# Mutating a minibinder against a DUF2383 domain-containing protein

The target is a DUF2383 domain-containing protein from Sphingomonadaceae.

Target sequence: MFENENGSLTVLKTLTDTLADSVNGYRDAAQHVEAAEFRQLFTQLGDDRNQALSDLKAEVARLGGSVDSDGSTLGYLHQRWLDFKASVTGRDDKAIIDEVERGEDYLKDKFETALNADSLDPATRAPIERAYASVRQGHDRVRDLKHSLEGQSVGG

Starting binder sequence: SLSEEEREFVREAYRIYDEMYDLIREFKEKVEENPTEEGEEELREKEAKFKRIIDFIIRKYREFRERQ

Predicted complex (target, then binder):
């Protein structure tokens, strides 16, 4: 039974599942978005999230654990739903970007919850903080791109 | 584009999805905080039901498109 002594592995399992969902989400968004600059950004962010995932899997291995996360069931169903929405509305880059931002908010919240857990081993906290920094940077880049679209629409 | 019947179906489908997704996400978080075999089994049952509803929505929408 995992208790406070194994809290780090429990936290890492949740984060690796969520990161795997993020990688899958970016891959899917890159396939659906029409504008080349968005496709390039989403591909790069998917790679960044995959790097963060690899880094946390290495920490799981350092702790003697094992995780083989391809994502969560709920994440998979959400991805099927996004594919459905794309088929209903056609390709709508703004709608795709809005859903990416929603997923980024969820991922960011999961990391913040994990970093507030008092049960984290100090050595495990460091790699989680580094991954969180990467998550925040991606979140900000998506937000900035969305604002640029809104400015472009107003400016014409 | 979409007929009025299709638009009503899509609107209802979006509402159902959002409500179920939020409820299942909240339940999953509770199971993660306090894992038990009973809670994990209930989560799997909720996820299976959600999958069947999503499959139904997708199939019905495809039927609308095939009629056009």
């Amino acid at each position: 039974m995992f208790e406070n002594e194994n809290g780090s592995l429990t936290v890492l399992k949740t984060l690796t599942d969520t990161l795997a969902d993020s990688v899958n989400g970016y891959r899917d968004a890159a396939q659906h978005v029409e504008a080349a600059e968005f496709r390039q950004l989403f591909t790069q962010l998917g790679d960044d999230r995959n790097q963060a995932l690899s880094d946390l899997k290495a920490e799981v291995a350092r702790l003697g654990g094992s995780v083989d996360s391809d994502g969560s069931t709920l994440g998979y169903l959400h991805q099927r739903w996004l594919d459905f929405k794309a088929s209903v509305t056609g390709r709508d880059d703004k709608a795709i970007i809005d859903e990416v931002e929603r997923g980024e908010d969820y991922l960011k919240d999961k990391f913040e919850t994990a970093l507030n857990a008092d049960s984290l081993d100090p050595a495990t906290r460091a790699p989680i903080e580094r991954a969180y920094a990467s998550v925040r940077q991606g979140h900000d880049r998506v937000r900035d791109l969305k604002h640029s679209l809104e400015g472009q629409s107003v400016g014409g | 584009s979409l007929s009025e019947e299709e638009r009503e179906f899509v609107r209802e489908a979006y509402r159902i999805y959002d409500e179920m997704y939020d409820l299942i996400r909240e339940f999953k978080e509770k199971v993660e905080e306090n894992p038990t075999e009973e809670g994990e089994e209930e989560l799997r049952e909720k996820e299976a039901k959600f999958k069947r509803i999503i499959d139904f929505i997708i199939r019905k929408y495809r039927e609308f498109r095939e009629r056009q």

Every structure described here, and every gain, loss or lack of change, is estimated by computation rather than measured.

## 1. E47A

Glu47, in the binder's second helix, packs against the target's Thr73. Cutting it back to alanine is predicted to be severely damaging. The complex can no longer be modelled with confidence, so there are no new contacts to interpret. Perhaps this position needs a side chain long enough to reach the target. The starting sequence remains the working design.

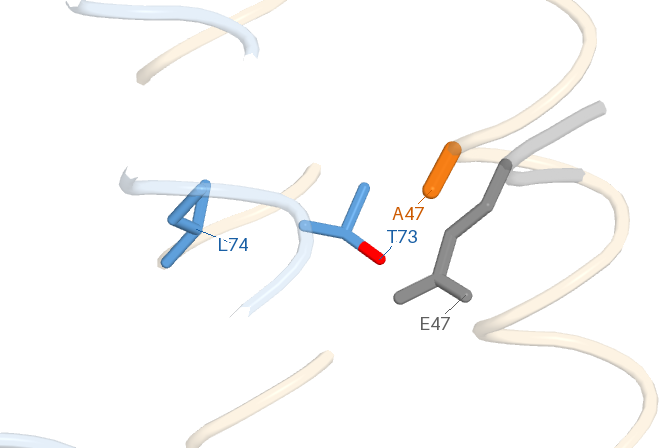
E47A beside the target's Thr73 and Leu74, with the old side chain in gray, the new one in orange and target residues in blue. These views use one predicted model apiece and draw its polar contacts as dashes; the description keeps to bonds found in a majority of the models.

## 2. Y17R + I58M

In the binder's first helix, Tyr17 hydrogen-bonds to the target's His78 and lies against Trp81, while Ile58 in the second helix touches the target's Phe84. Replacing both is predicted to be highly damaging, and again no reliable binding mode emerges. Long, flexible side chains may be poor substitutes for a ring and a branched hydrocarbon on this aromatic surface, though the blame cannot be divided between them.

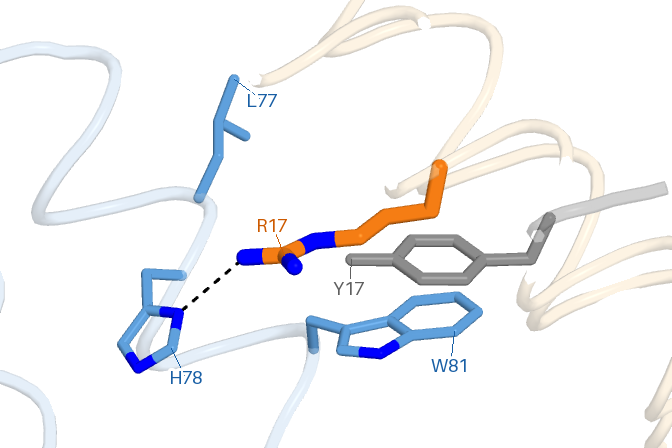
Y17R with the target's Leu77, His78 and Trp81.

## 3. L2T

Leu2 sits in the loop at the binder's N-terminus and only grazes the target's Val88. Threonine here is predicted to be tolerated. It makes no lasting contact with the target, but there was little to lose. With nothing gained, the mutation is not kept.

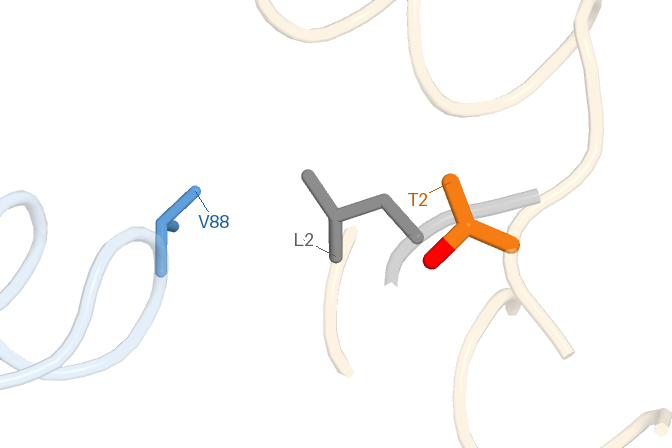
L2T near the target's Val88.

## 4. E29I

Glu29, late in the binder's first helix, brushes the target's Tyr106 and Lys110. The prediction for isoleucine is neutral, so the working design stands. Ile29 makes only glancing contact with the target's Lys110 and Thr113. Elsewhere, binder Asp18 and Tyr21 engage the target's Arg102 and binder Glu32 meets the target's Thr14, while binder Arg25 leaves the target's Leu74. These shifts may roughly cancel.

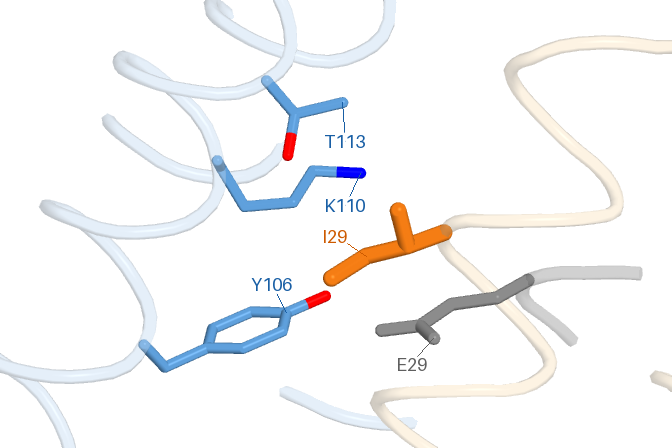
E29I with the target's Tyr106, Lys110 and Thr113.

## 5. I57V

Ile57, in the binder's second helix, rests on the target's Trp81 and Phe84. Removing one carbon to give valine is predicted to be advantageous, and this becomes the working design. Val57 keeps both partners, and binder Ile54, a turn away, now reaches Trp81 as well. The smaller side chain probably lets the helix settle more snugly against the two rings.

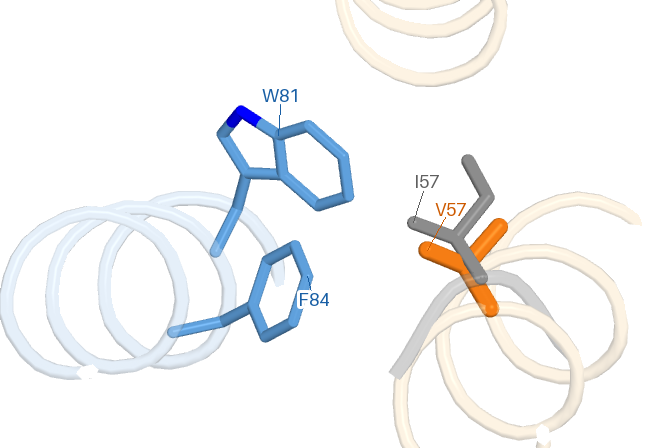
I57V against the target's Trp81 and Phe84.

## 6. E47D

Aspartate keeps the charge of binder Glu47, the residue lying on the target's Thr73, but is one methylene shorter. The predicted effect is severely damaging, and the binder has no dependable placement on the target. Since alanine fared similarly, negative charge alone is evidently not enough, and the reach of the side chain seems more important. Glu47 stays.

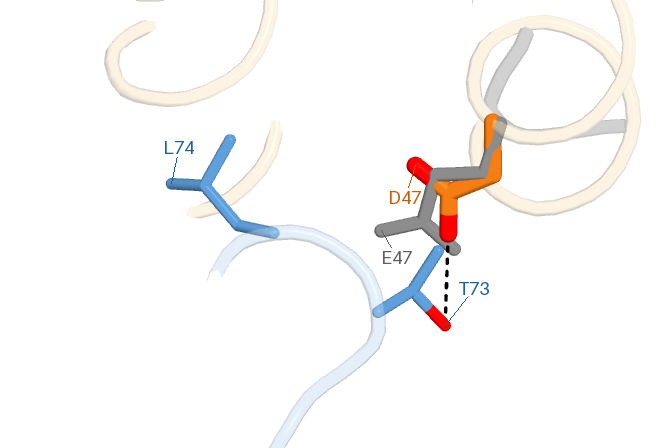
E47D beside the target's Thr73 and Leu74.

## 7. Y14L + K28R

Both positions are in the binder's first helix, where Tyr14 packs against the target's Trp81 and Lys85, and Lys28 against its Leu74. Together the mutations are predicted to be tolerated. Leu14 retains both contacts, suggesting that a nonpolar side chain can do much of the tyrosine's job. Arg28 stays on Leu74 and adds hydrogen bonds to the target's Ser72 and Tyr106. Those bonds bring the pair no net benefit, and neither mutation is carried forward.

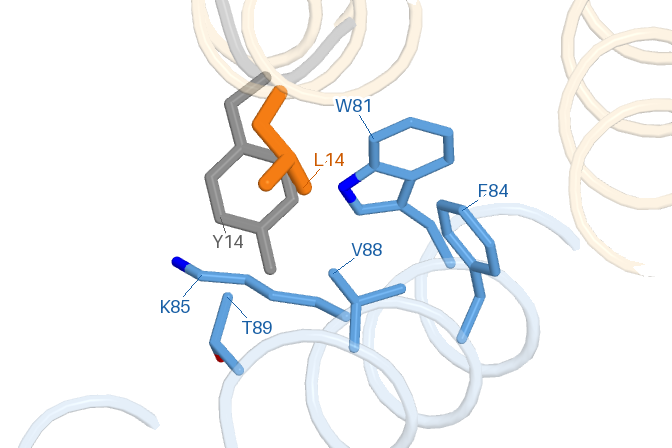
Y14L with the target's Trp81, Phe84, Lys85, Val88 and Thr89.

## 8. D55H

Asp55, in the binder's second helix, forms a salt bridge with the target's Arg80. Putting histidine there is predicted to be damaging. The bridge disappears, His55 merely skims the target's Tyr76, and binder Tyr17 loses its packing against the target's His78. A mostly uncharged ring is unlikely to replace a carboxylate opposite arginine, so the lost ion pair is the simplest explanation.

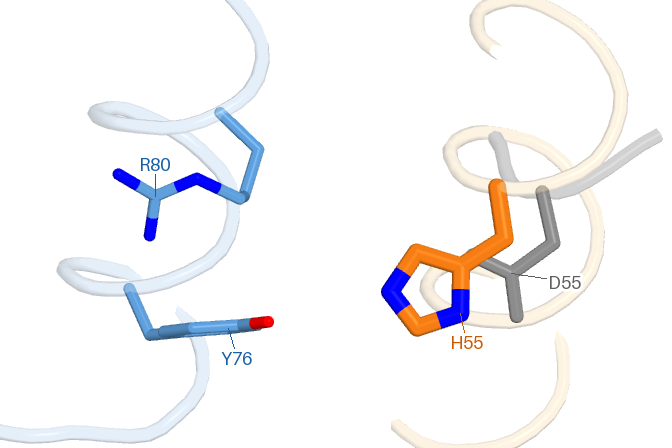
D55H with the target's Tyr76 and Arg80.

## 9. I58L

Binder Ile58, which contacts the target's Phe84, is exchanged for its isomer leucine. Conservative as it looks, the swap is predicted to be damaging. Leu58 touches the target's Arg80 as well as Phe84, and binder Ala13 and Tyr14 pick up the target's Trp81 and Phe84, respectively. However, binder Tyr17, Ile54 and Val57 lose their respective packing on the target's His78, Leu77 and Trp81. Moving the branch point seems to upset the fit across both helices, and isoleucine is retained.

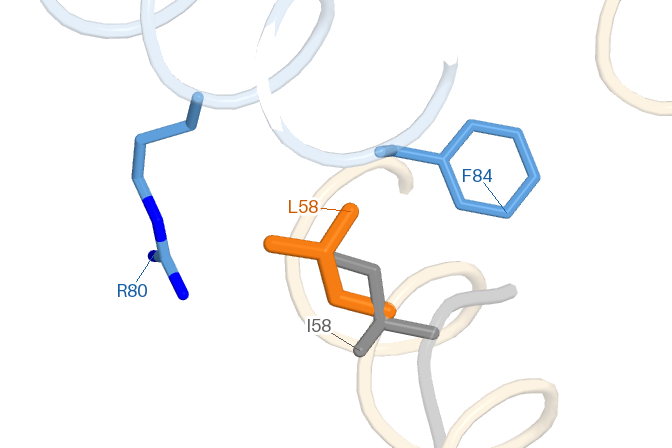
I58L against the target's Arg80 and Phe84.

## 10. L2A

Binder Leu2, still just grazing the target's Val88, is shortened to alanine. This mutation is predicted to be damaging and is dropped. Ala2 has no stable target contact. Farther along the binder, Asp18 comes close to the target's like-charged Glu99, while Asp22 gains a salt bridge to the target's Arg102. The contacts offer no clear explanation, since threonine gave up the same faint touch without cost.

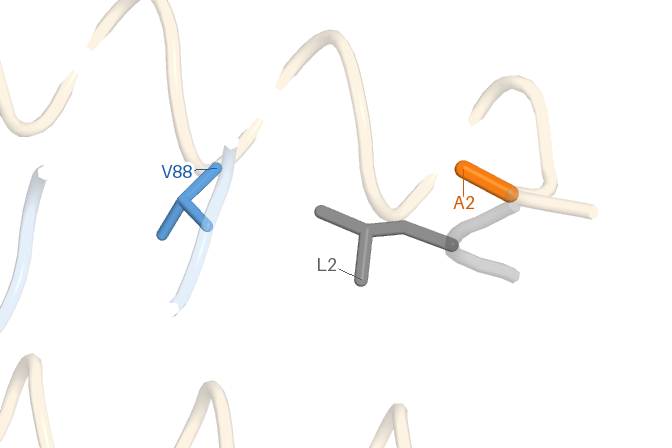
L2A near the target's Val88.

## 11. V10L + E29D

These mutations lie toward opposite ends of the binder's first helix. Val10 packs on the target's Val88, and in the working design Glu29 forms a salt bridge with the target's Lys110. The combination is predicted to be strongly advantageous, and both mutations enter the working design.

Leu10 now lies against the target's Phe84 instead of Val88. Asp29 preserves the bridge to Lys110, and both packs against and hydrogen-bonds to the target's Tyr106. A longer hydrophobic side chain may cover the phenylalanine better, and a shorter acid may sit well between two polar partners. Either or both could account for the gain.

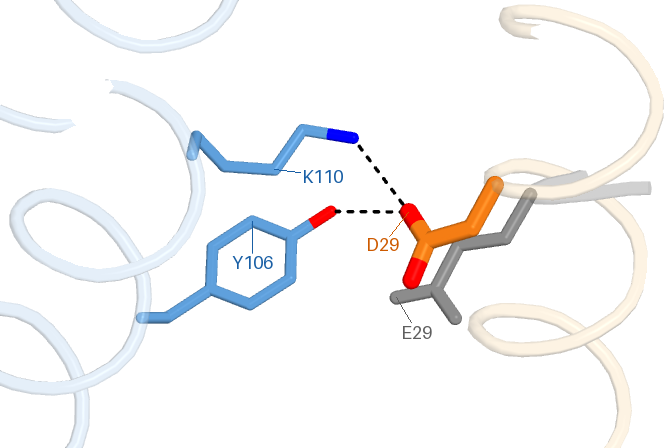
E29D with the target's Tyr106 and Lys110.

## 12. R25E + F50D

Arg25, in the binder's first helix, lies along the target's Leu74 and Tyr106, and Phe50, in the second, covers the target's Leu74 and Leu77. Making both acidic is predicted to be very damaging. Glu25 keeps only Tyr106 and Asp50 only Leu77, so Leu74 loses two partners. Binder Tyr17 also stops packing on the target's His78. Binder Asp18 and Asp22 gain salt bridges to the target's Arg102, although Asp18 also nears its Glu99. Replacing nonpolar cover with carboxylates around the leucines is the likely problem, but the share of each mutation is unknown.

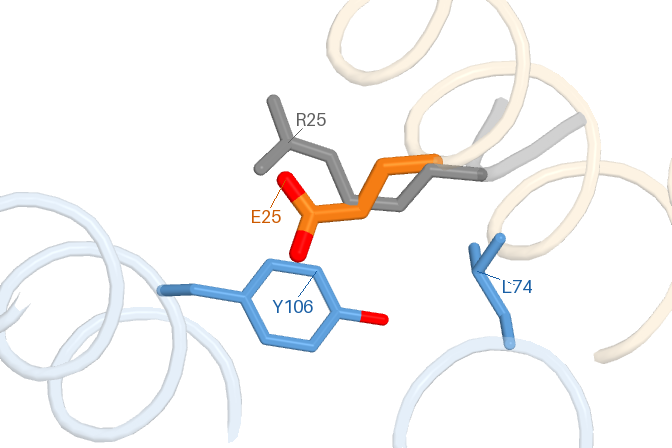
R25E with the target's Leu74 and Tyr106.

## 13. L2A

In the current working design, binder Leu2 packs against the target's Val88, and alanine is tried in this setting. This time it is predicted to be tolerated, though it is not adopted. As before, Ala2 has no persistent target contact. The effect apparently depends on the rest of the binder, and the improved interface may simply absorb a small loss at its edge.

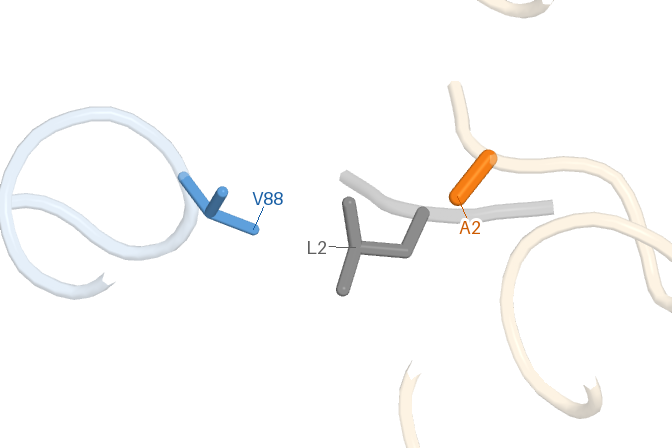
L2A near the target's Val88.

## 14. E47L

Leucine replaces binder Glu47, the contact for the target's Thr73, removing the charge while keeping much of the bulk. The mutation is predicted to be tolerated, and the working design is unchanged. Leu47 touches both Thr73 and the target's Leu74, while binder Phe50 loses the target's Leu77. Set beside alanine and aspartate, this suggests that the position needs enough hydrocarbon to pack on the target and can do without a charge.

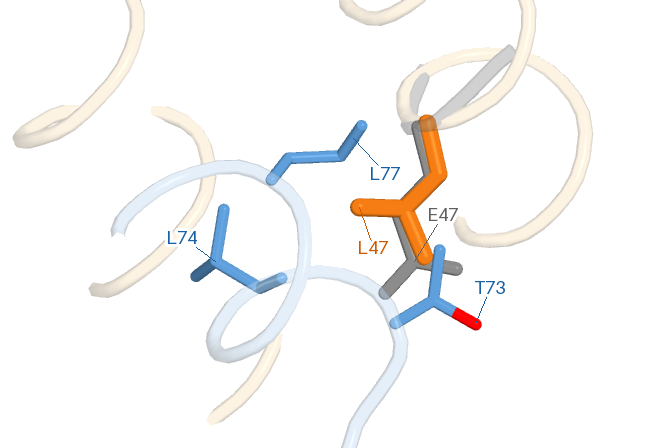
E47L with the target's Thr73, Leu74 and Leu77.

## 15. K51E

Lys51, in the binder's second helix, packs against the target's Leu77, with its positive charge close to the target's Arg80. Reversing the charge is predicted to be advantageous, and Glu51 joins the working design. It keeps the Leu77 contact and forms a salt bridge with Arg80, which now has two acidic partners in binder Glu51 and Asp55. Turning a repulsion into an attraction without giving up packing probably explains the improvement.

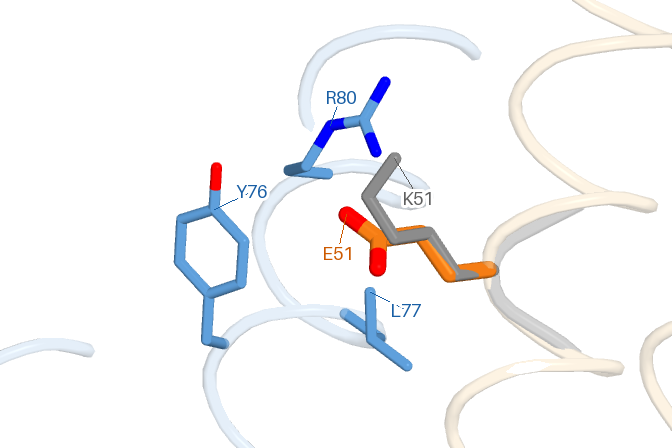
K51E with the target's Tyr76, Leu77 and Arg80.

## 16. Y14F + E32D

Binder Tyr14 lies on the target's Trp81 and Lys85. Binder Glu32, at the far end of the same helix, touches the target's Thr14 and pairs with its Lys110, but also sits near its acidic Asp17. The two mutations are predicted to be neutral overall and are not kept. Phe14 holds the old contacts and adds the target's Val88 and Thr89, while Asp32 keeps Thr14 and Lys110 and is clear of Asp17. Despite these apparent gains, the tyrosine hydroxyl and the length of the acid seem to matter little when changed together.

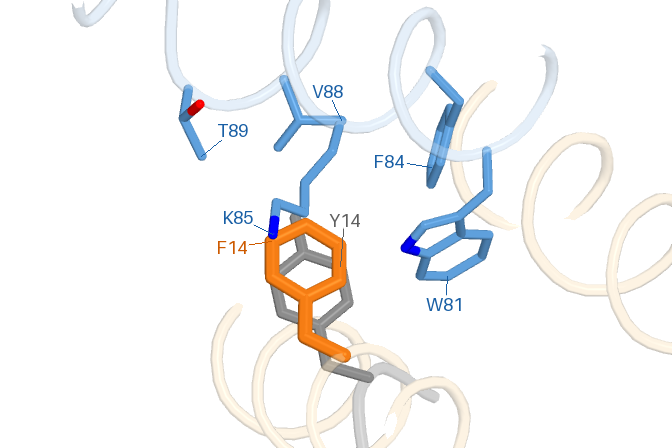
Y14F with the target's Trp81, Phe84, Lys85, Val88 and Thr89.

## 17. Y14N + E32Y

The same binder positions change again: Tyr14, which packs on the target's Trp81 and Lys85, and Glu32, which touches the target's Thr14 and bridges to its Lys110. Here the prediction is damaging. Asn14 hydrogen-bonds to Trp81 and Lys85 but packs only on the lysine. Tyr32 lies against the target's Thr14 and Asp17, and the salt bridge is gone. Binder Lys28 also trades packing on the target's Leu74 for a hydrogen bond to its Ser72. Lost cover on the tryptophan, the lost ion pair or both could be responsible.

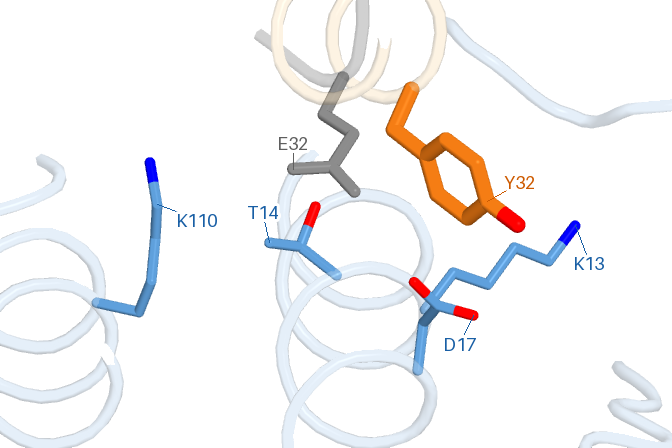
E32Y with the target's Lys13, Thr14, Asp17 and Lys110.

## 18. E47L

Binder Glu47, still on the target's Thr73, is changed to leucine again, now with Glu51 one turn away. Once more the mutation is predicted to be tolerated. Leu47 contacts the target's Thr73 and Leu74, this time with no loss elsewhere. The repeat supports the idea that packing matters more than charge here, but the extra contact brings no advantage and glutamate stays.

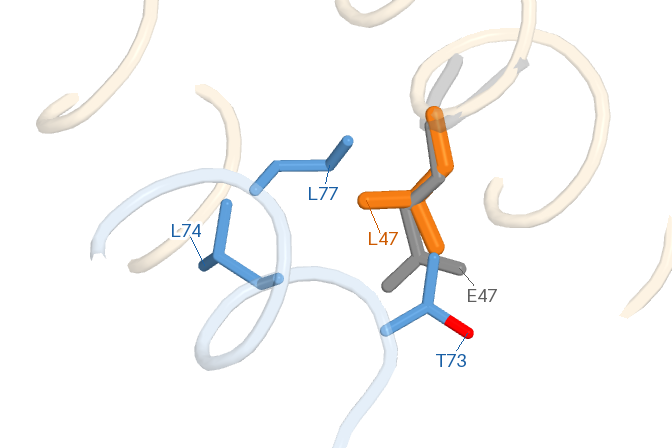
E47L with the target's Thr73, Leu74 and Leu77.

## 19. I24L + E51N

Ile24, in the binder's first helix, touches the target's Leu74, while binder Glu51 packs on the target's Leu77 and pairs with its Arg80. This double mutation is predicted to be severely damaging and is discarded. Leu24 still meets Leu74, and Asn51 keeps Leu77 but offers Arg80 only a hydrogen bond. Binder Leu10 and Ile54 gain the target's Val88 and Arg80, respectively, and binder Glu32 loses the target's Thr14. Giving up the salt bridge is a plausible cost, but the altered shape at position 24 may also contribute.

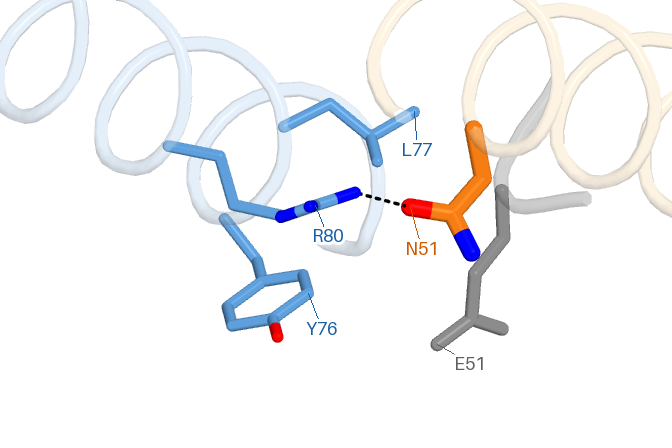
E51N with the target's Tyr76, Leu77 and Arg80.

## The final design and what the target favors

The best design overall is design 15, which carries V10L + E29D + K51E + I57V. It is predicted to be a large improvement on the start, with a confidently modelled interface.

Final binder sequence: SLSEEEREFLREAYRIYDEMYDLIREFKDKVEENPTEEGEEELREKEAKFERIIDFVIRKYREFRERQ

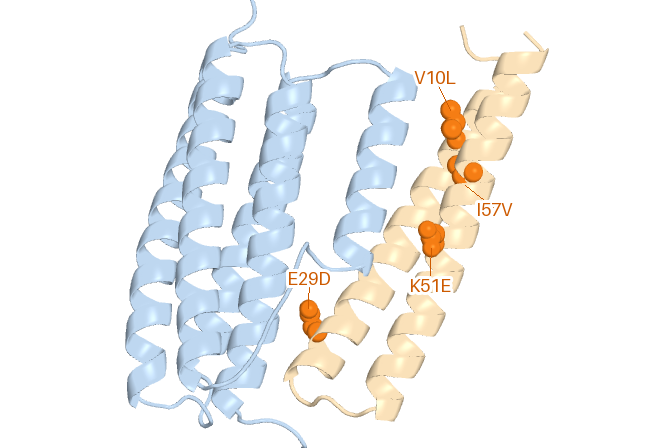
The final complex, with the target in pale blue, the binder in pale orange and the side chains that differ from the start as orange spheres.

The predictions favor close nonpolar packing along the target helix that carries Leu74, Leu77, Trp81, Phe84 and Val88. Binder Tyr21, Ile24, Arg25, Lys28 and Phe50 surround the first of these, and Phe50 and Ile54 cover the second. Binder Leu10, Tyr14, Tyr17, Ile54, Val57, Ile58 and Tyr61 cover the rest, with Tyr17 also hydrogen-bonding to the target's His78. Shape matters, since valine is preferred to isoleucine at binder position 57 and isoleucine to leucine at 58. In paired mutations, position 14 accepts leucine or phenylalanine. Position 47 appears to need the reach of glutamate or leucine to meet the target's Thr73.

Beside this surface, the predictions favor acids at binder positions 51 and 55, facing the target's Arg80. Acids at 29 and 32 pair with the target's Lys110, and Asp29 also bonds to its Tyr106, although that mutation's benefit cannot be separated from Leu10's.

The changes to avoid, on these predictions, are a short side chain at binder position 47 and a positive or neutral residue in place of the acids facing the target's Arg80. Evidence from paired mutations also argues against carboxylates over the target's Leu74 and polar replacements for the rings on its Trp81. Extra contacts alone are a poor guide, as several designs gain them with no predicted benefit.